Interviewer: How does a small protein hold on to strands and loops where acidic, basic and greasy side chains lie mixed together? That is the problem posed by this YhcH/YjgK/YiaL family protein from Youngiibacter.

The target sequence is MIYDRLENIGNYPFEHPNLKKAVKYLIEEDILNHKEERFVIEEGELFVNLIENMQGRPEEKKYECHHDFVDIHITLEGLDYIRSTDESNLVVTTPYDREGDYLLGDCPGDEYAEAYIPRGCFALYLPKDAHMVNGTPKEPGRVRKFVMKVKVK

The starting minibinder, 64 residues long, is MTEAKMRAEIRKVARMVYEQMKAEGKGGEKHKEEMFKRVVKELARRYIFNPEYVPYIREVVASL

Predicted structure:
Amino acid sequence: MIYDRLENIGNYPFEHPNLKKAVKYLIEEDILNHKEERFVIEEGELFVNLIENMQGRPEEKKYECHHDFVDIHITLEGLDYIRSTDESNLVVTTPYDREGDYLLGDCPGDEYAEAYIPRGCFALYLPKDAHMVNGTPKEPGRVRKFVMKVKVK
Amino acid sequence: MTEAKMRAEIRKVARMVYEQMKAEGKGGEKHKEEMFKRVVKELARRYIFNPEYVPYIREVVASL
């Protein structure tokens, strides 16, 4: 997974055409101040949704993994606590669902990275980057973020 | 997107898929698993798919 400031996203030399389009869009648009809740750049291939969640306890959350899409999470409000690990470290609890492009699992032990993603930063999850979101070890709060889906397979 | 908005979108997508399947001659009970799969696919291609809604999606599909 990649965690960085949104202003640095152009420094990543992605080769996939849809990732190039996603980076171009994020450079050219003032997404942090955008008022729309949904943007379709290419139907079914490249789109963004506004997500608002109340955080819970990390122990209550599953890791998700996608195979066909890259996720780009851009924090707008709050402090998004995340954990990420390789799919191979999961104990899968819901097998891969091709229609939904997801699987669910648990990461036993401590073989994960963690981060607090503030406003103006992004977390990018490649295929096989399992991620747990909407939890926090701190006082639970509300998180607003844009989630960009980028089809790469 | 709030839970209420997501539930409303699920109902819209399920109705759309149902009408398409009915036009294909697949409106009957034996096609409910295919309908469910098409609804999940449409939601995942349009929105951030949240697996916690799977029971609700199945409920909506079963009601059509």

Designer: Burying a charge without a partner is costly, so both shape and chemistry must match. However believable they sound, these structures and binding effects are computed, not measured. The starting design, our first parent, has no reliably modelled position on the target.

Interviewer: What is expected of swapping the binder's Phe49 to Glu?

Designer: Binding is likely impaired. This loop position trades an aromatic ring for a charge, but neither design docks convincingly, so contacts cannot explain it.

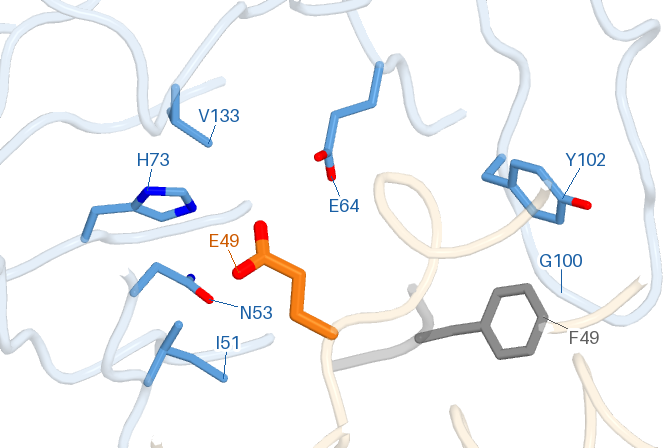
Phe49 to Glu near target Gly100 and Tyr102, with old side chains gray, new ones orange and target residues blue. In every panel, a dashed line is a polar contact in that particular model; some don't hold up in repeat predictions, and the text doesn't count them.

Interviewer: Would Pro51 to Lys outcompete the parent?

Designer: No, it is predicted to lose. Lysine removes proline's backbone restraint in the third helix, though with both placements uncertain, the cause is unclear.

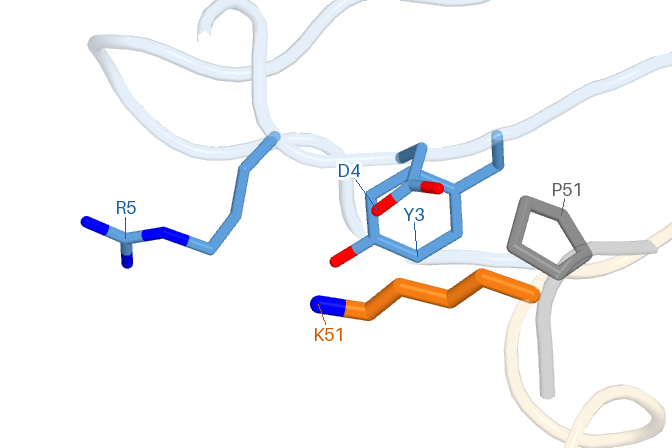
Pro51 to Lys with target Tyr3, Asp4 and Arg5, the old binder overlaid on the new pose.

Interviewer: Could Tyr47 to Arg with Ile48 to Gly cost the binder some grip?

Designer: No, the predicted grip tightens greatly, and this mutant becomes the parent. A defined pose emerges. In the binder's loop, Arg47 lies against target Val40 and Phe47, forms a salt bridge with target Glu43, and hydrogen-bonds through its backbone to target Asn49. Gly48 just grazes target Arg38. Arginine's long stem and charged tip suit that mixed patch, but neither swap can take the credit alone.

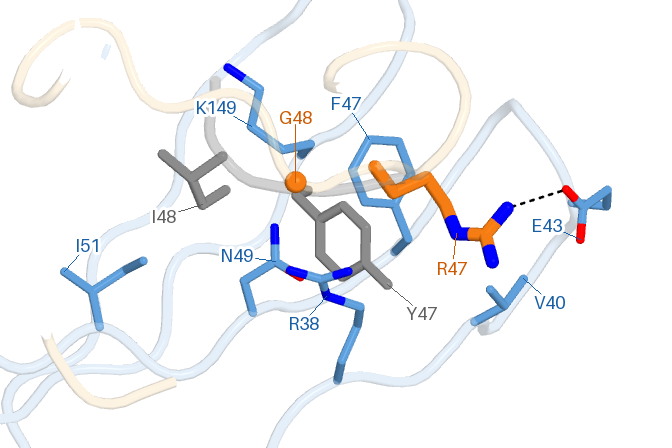
Tyr47 to Arg and Ile48 to Gly with target Arg38, Val40, Glu43, Phe47 and Asn49.

Interviewer: Consider Lys5 to Glu, Arg47 to Glu and Pro51 to Asn. Do they raise, lower or preserve binding?

Designer: They lower predicted binding sharply, and the pose becomes uncertain. The parent's Lys5 and Arg47 pair with target Glu37 and Glu43, so both charge reversals could bring repulsion. Its Pro51 also rests on target Glu64 and Tyr102.

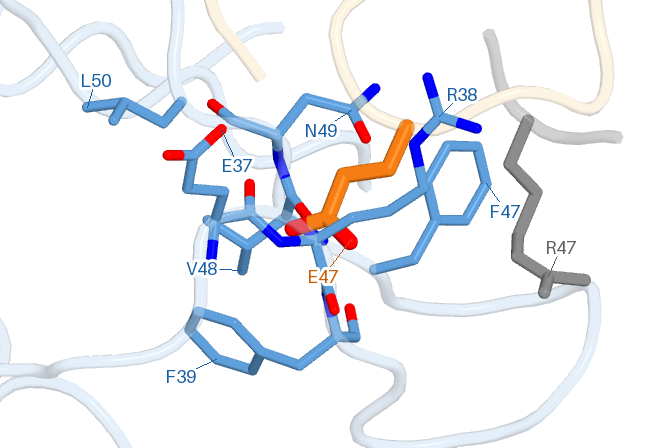
Arg47 to Glu overlaid on the earlier pose, near target Arg38, Phe47 and Asn49.

Interviewer: Is Gly48 to Ser with Glu52 to Lys favourable or unfavourable?

Designer: Unfavourable, by prediction. Ser48 and the Arg47 backbone gain hydrogen bonds to target Arg38, and Lys52 gains one to target Asn53. But two salt bridges go: binder Glu52 to target Lys61, and binder Glu9 to target Arg38. Those losses may outweigh the gains, even with the binder's acid no longer near target Glu64.

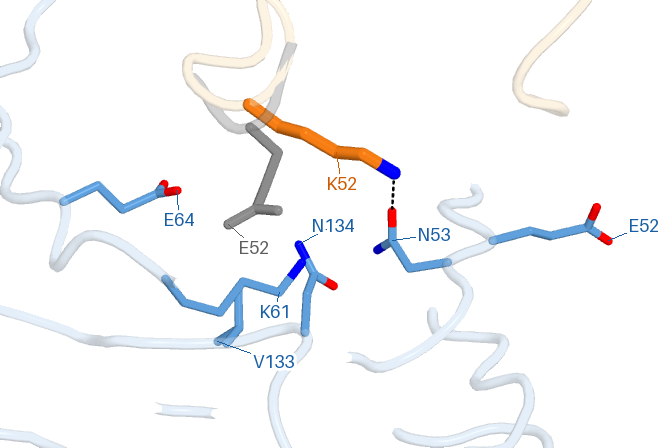
Glu52 to Lys with target Asn53, Lys61 and Glu64.

Interviewer: How does a mutant with Met1 to Val, Arg47 to Lys and Phe49 to Val bind?

Designer: Far more weakly than the parent in the prediction, with no settled position. The parent's Met1 leans on target Arg38 and pairs backbones with target Leu50, while its Phe49 covers target Gly100 and Tyr102. Valines offer less reach, and lysine keeps arginine's charge without its flat tip. Any of these could matter.

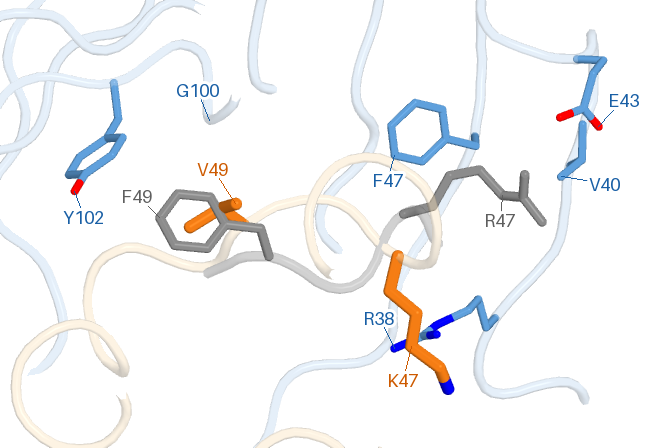
Arg47 to Lys and Phe49 to Val overlaid on the earlier pose, with target Glu43, Phe47 and Tyr102.

Interviewer: What is the outlook for Asn50 to Thr?

Designer: Binding is likely much impaired. The binder's Asn50 only brushes target Ile51, and threonine makes no lasting contact. So small a loss hardly explains the drop; perhaps a branched side chain suits this loop poorly.

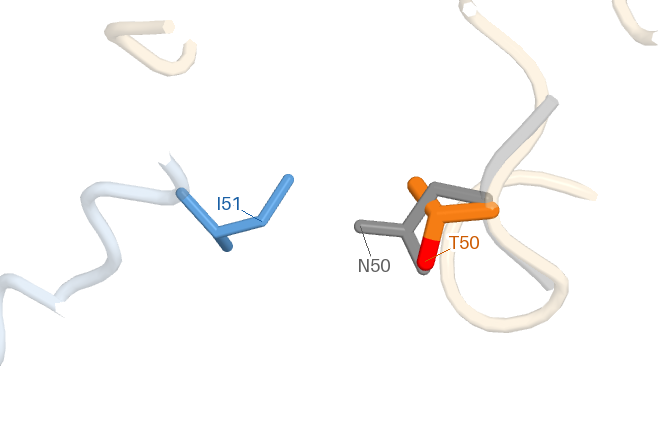
Asn50 to Thr beside target Ile51.

Interviewer: Would Lys5 to His with Val40 to Phe beat the parent?

Designer: No, it is expected to lose badly, and its docking is unresolved. Mostly neutral histidine is a poor substitute in the first helix's salt bridge to target Glu37. In the second helix, binder Val40 skims target Asp97, Gly100 and Tyr102, where a ring might not fit.

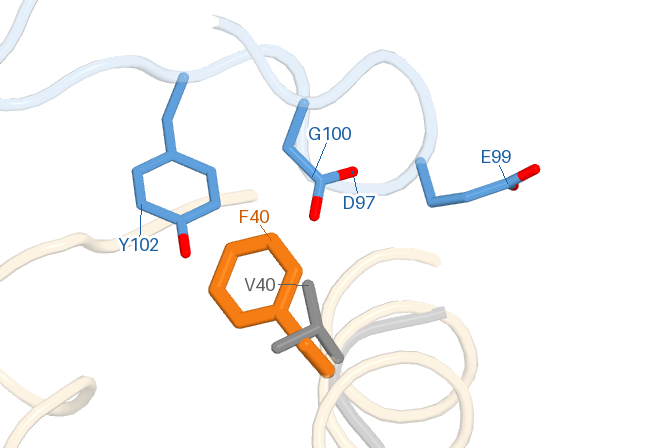
Val40 to Phe overlaid on the earlier pose, with target Asp97, Gly100 and Tyr102.

Interviewer: Could Val40 to Asn with Arg46 to Asp loosen the grip?

Designer: Yes, the modelled grip loosens greatly, leaving no dependable pose. Both binder residues touch the target only lightly, Arg46 at target Arg38. Asparagine and aspartate are poor helix formers, so the harm may lie within the binder's second helix.

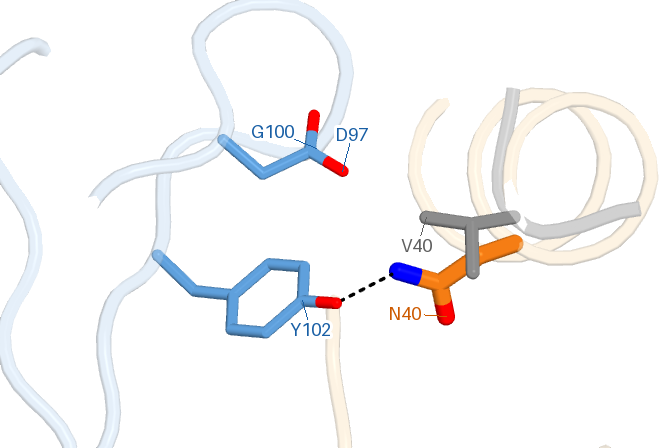
Val40 to Asn with target Asp97, Gly100 and Tyr102.

Interviewer: Take the binder's Glu52 to Asp. Does binding rise, fall or hold?

Designer: It falls steeply in the prediction, and the placement becomes doubtful. Glutamate reaches from the third helix to target Lys61. Aspartate keeps the charge but is one carbon shorter, so charge alone seems insufficient.

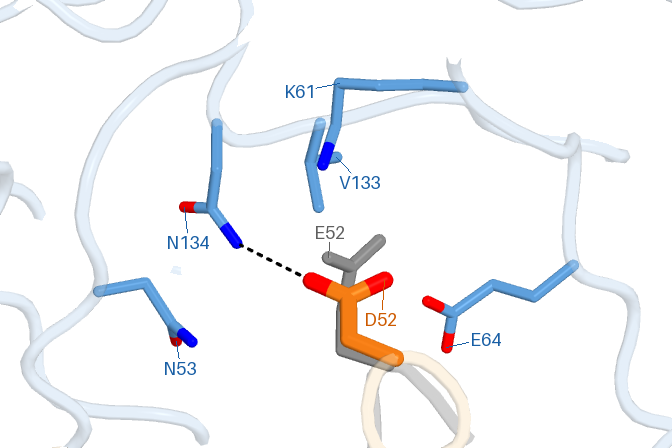
Glu52 to Asp with target Lys61, Glu64 and Asn134.

Interviewer: Are Lys5 to Glu, Glu9 to Ser and Arg47 to Leu favourable together?

Designer: They are predicted to be strongly unfavourable, with no clear docking. They remove the binder's salt-bridge partners for target Glu37, Arg38 and Glu43 at once. Leucine could suit the greasy patch, but cannot pair with a charge.

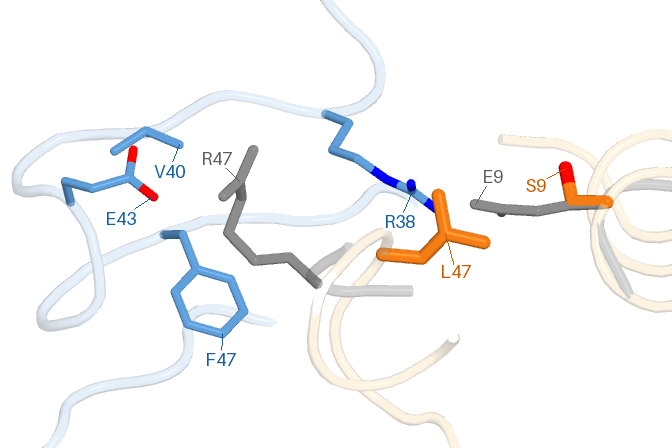
Arg47 to Leu and Glu9 to Ser overlaid on the earlier pose, with target Arg38, Glu43 and Phe47.

Interviewer: How do Arg47 to Ile, Gly48 to Gln and Val54 to Ile compare with the parent?

Designer: That mutant is modelled as binding far more weakly, without a trustworthy pose. Ile47 cannot bridge to target Glu43, Gln48 adds bulk near target Arg38, and Ile54 enlarges a side chain already seated on target Tyr102. The effects cannot be separated.

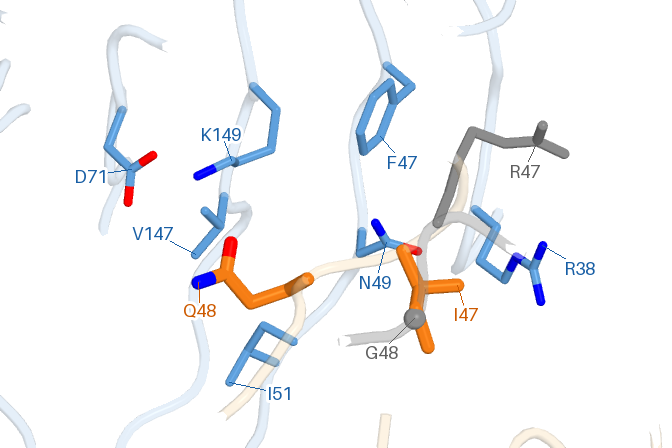
Arg47 to Ile and Gly48 to Gln with target Arg38, Phe47 and Asn49.

Interviewer: What should we expect from Lys37 to Arg, Val40 to Glu and Arg46 to Met?

Designer: Binding is likely much impaired, and the placement is unreliable. Binder Lys37 pairs with target Asp97, as arginine could in principle. Glu40 would bring an acid near that same aspartate, a plausible liability, while Met46 alters a marginal contact with target Arg38.

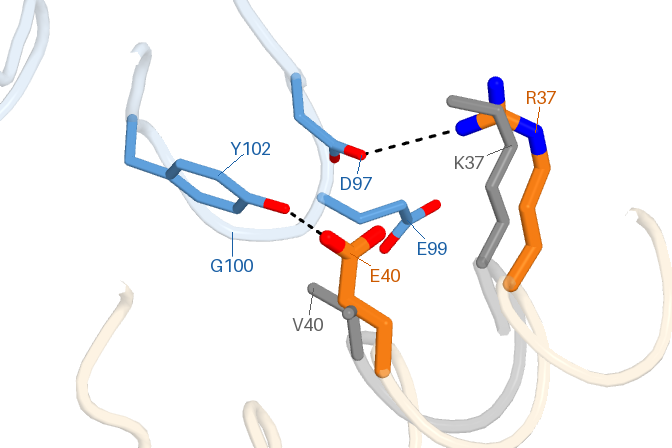
Val40 to Glu and Lys37 to Arg with target Asp97, Glu99 and Tyr102.

Interviewer: Would Arg46 to Ile with Phe49 to Tyr outcompete the parent?

Designer: No, it is predicted to fall far behind, with its pose in doubt. Tyrosine adds a hydroxyl to the ring lying on target Gly100 and Tyr102, perhaps without room for it. Branched Ile46 could equally unsettle the binder's helix.

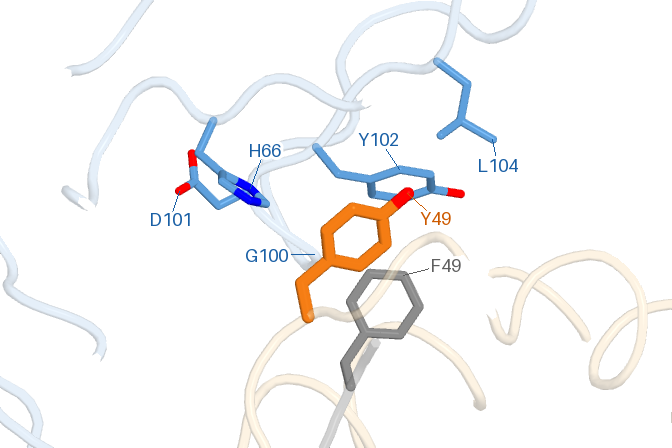
Phe49 to Tyr overlaid on the earlier pose, with target His66, Gly100 and Tyr102.

Interviewer: Could Asn50 to Asp cost some grip?

Designer: No, the predicted grip tightens, and this mutant is the new parent. The light touch on target Ile51 gives way to a hydrogen bond with target Asn53. Unlike threonine, aspartate keeps asparagine's shape, and it is a stronger acceptor, which may offset sitting near negative target Glu64.

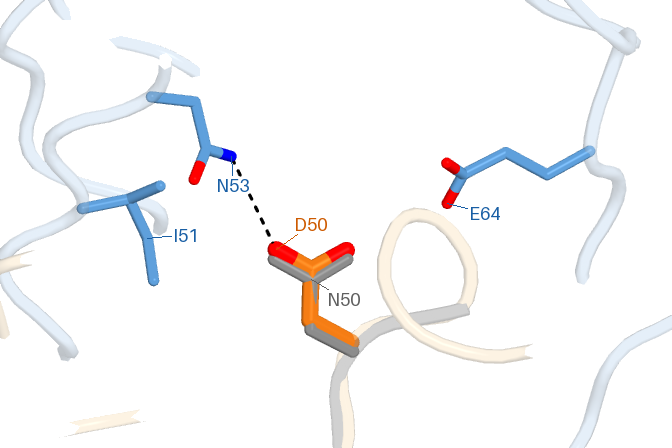
Asn50 to Asp with target Ile51, Asn53 and Glu64.

Interviewer: Consider Ala44 to Ser. What happens to binding?

Designer: The prediction lowers it greatly. Alanine, in the second helix, grazes target Glu99 and Gly100, and serine adds a hydrogen bond to that glutamate's backbone. Yet binder Glu9 loses target Arg38, and binder Arg47 leaves target Val40. The new bond may come with a shift that this parent tolerates poorly.

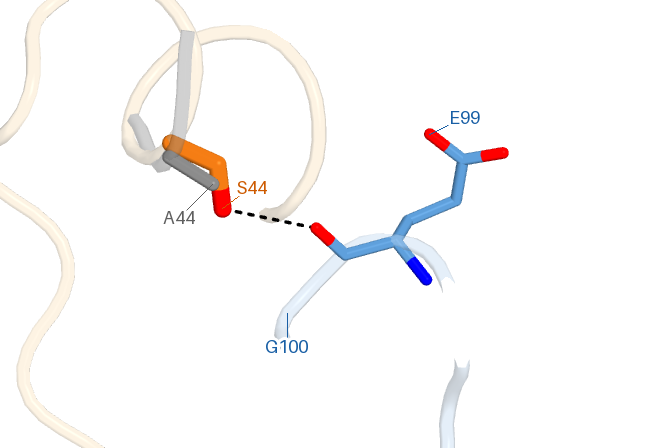
Ala44 to Ser with target Glu99 and Gly100.

Interviewer: Is Phe49 to Gln favourable or unfavourable?

Designer: Strongly unfavourable, as computed, and the docking turns uncertain. A flexible polar amide probably cannot replace a flat ring against target Gly100 and Tyr102.

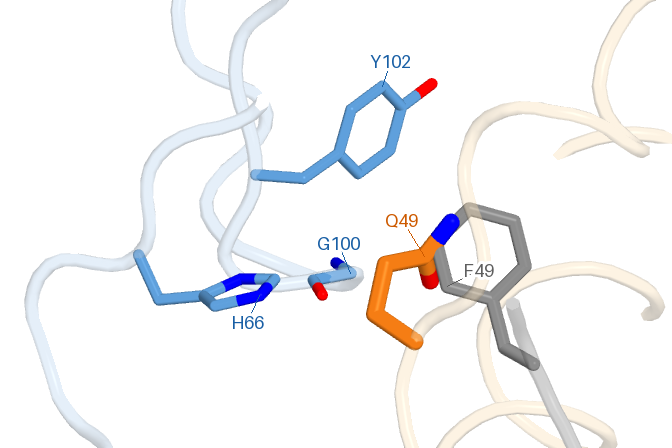
Phe49 to Gln with target His66, Gly100 and Tyr102.

Interviewer: How does the mutant with Ala44 to Ser, Arg47 to Asn and Gly48 to Ile bind?

Designer: More tightly than the parent, by prediction, so all three are carried forward. Ser44 again bonds to the backbone of target Glu99. Asn47 keeps the contacts with target Phe47 and Asn49 but gives up target Val40 and Glu43. Ile48, the starting residue restored, settles against target Arg38, although binder Glu9 loses its bridge there. Since Ser44 alone fares poorly, the loop swaps seem to matter, perhaps by replacing ion pairs with packing.

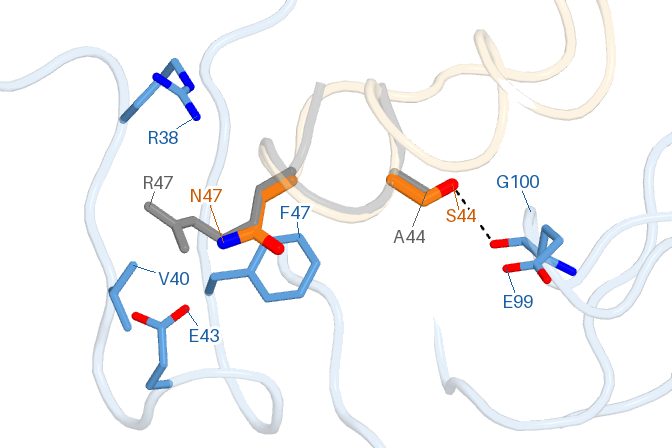
Arg47 to Asn and Ala44 to Ser with target Glu43, Phe47 and Glu99.

Interviewer: What is expected of Glu52 to Asp in this parent?

Designer: Binding is likely much impaired here too. Both acids form a salt bridge with target Lys61 and a hydrogen bond with target Asn134, so the contacts do not explain the drop.

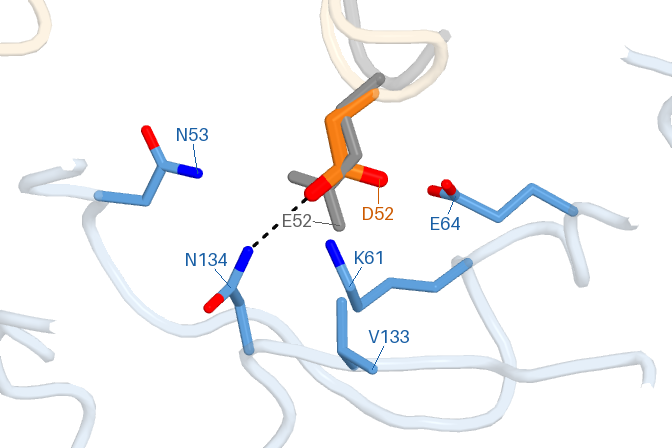
Glu52 to Asp with target Lys61 and Asn134.

Interviewer: Which design comes out best overall?

Designer: The parent carrying Ser44, Asn47, Ile48 and Asp50. It has a confidently modelled interface and is predicted to bind far better than the start.

Its sequence is MTEAKMRAEIRKVARMVYEQMKAEGKGGEKHKEEMFKRVVKELSRRNIFDPEYVPYIREVVASL

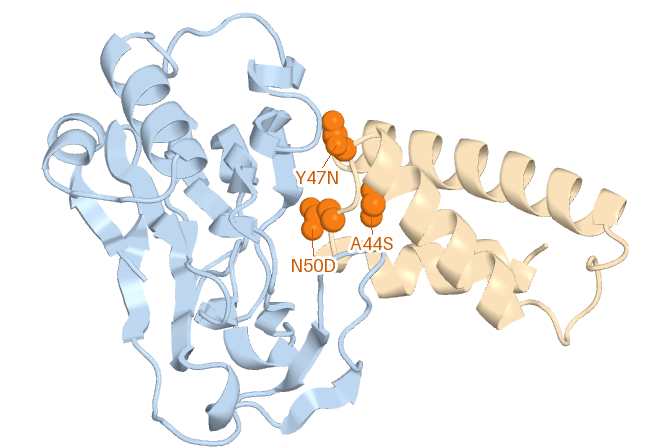
The final complex, with the target pale blue, the binder pale orange and side chains that differ from the start as orange spheres.

Interviewer: So what does this target want from a binder?

Designer: The predictions favour nonpolar cover for target Tyr102, supplied by binder Phe49, Pro51 and Val54, with Ile48 against target Arg38. Backbone bonds hold the binder's Met1 and Glu3 to the target strand containing Leu50 and Glu52, and the binder's Arg46 and Asn47 to target Arg38 and Asn49.

They also favour a full-length glutamate at binder position 52 for target Lys61 and Asn134, and aspartate at 50, although in the final model it is binder Tyr53 that bonds to target Asn53. Serine at 44 is favoured only alongside Asn47 and Ile48, and the salt bridges from binder positions 9 and 47 appear dispensable in that setting.

They disfavour polar replacements for binder Phe49, threonine at 50, shortening the acid at 52, and counting on an added hydrogen bond without checking what is lost elsewhere.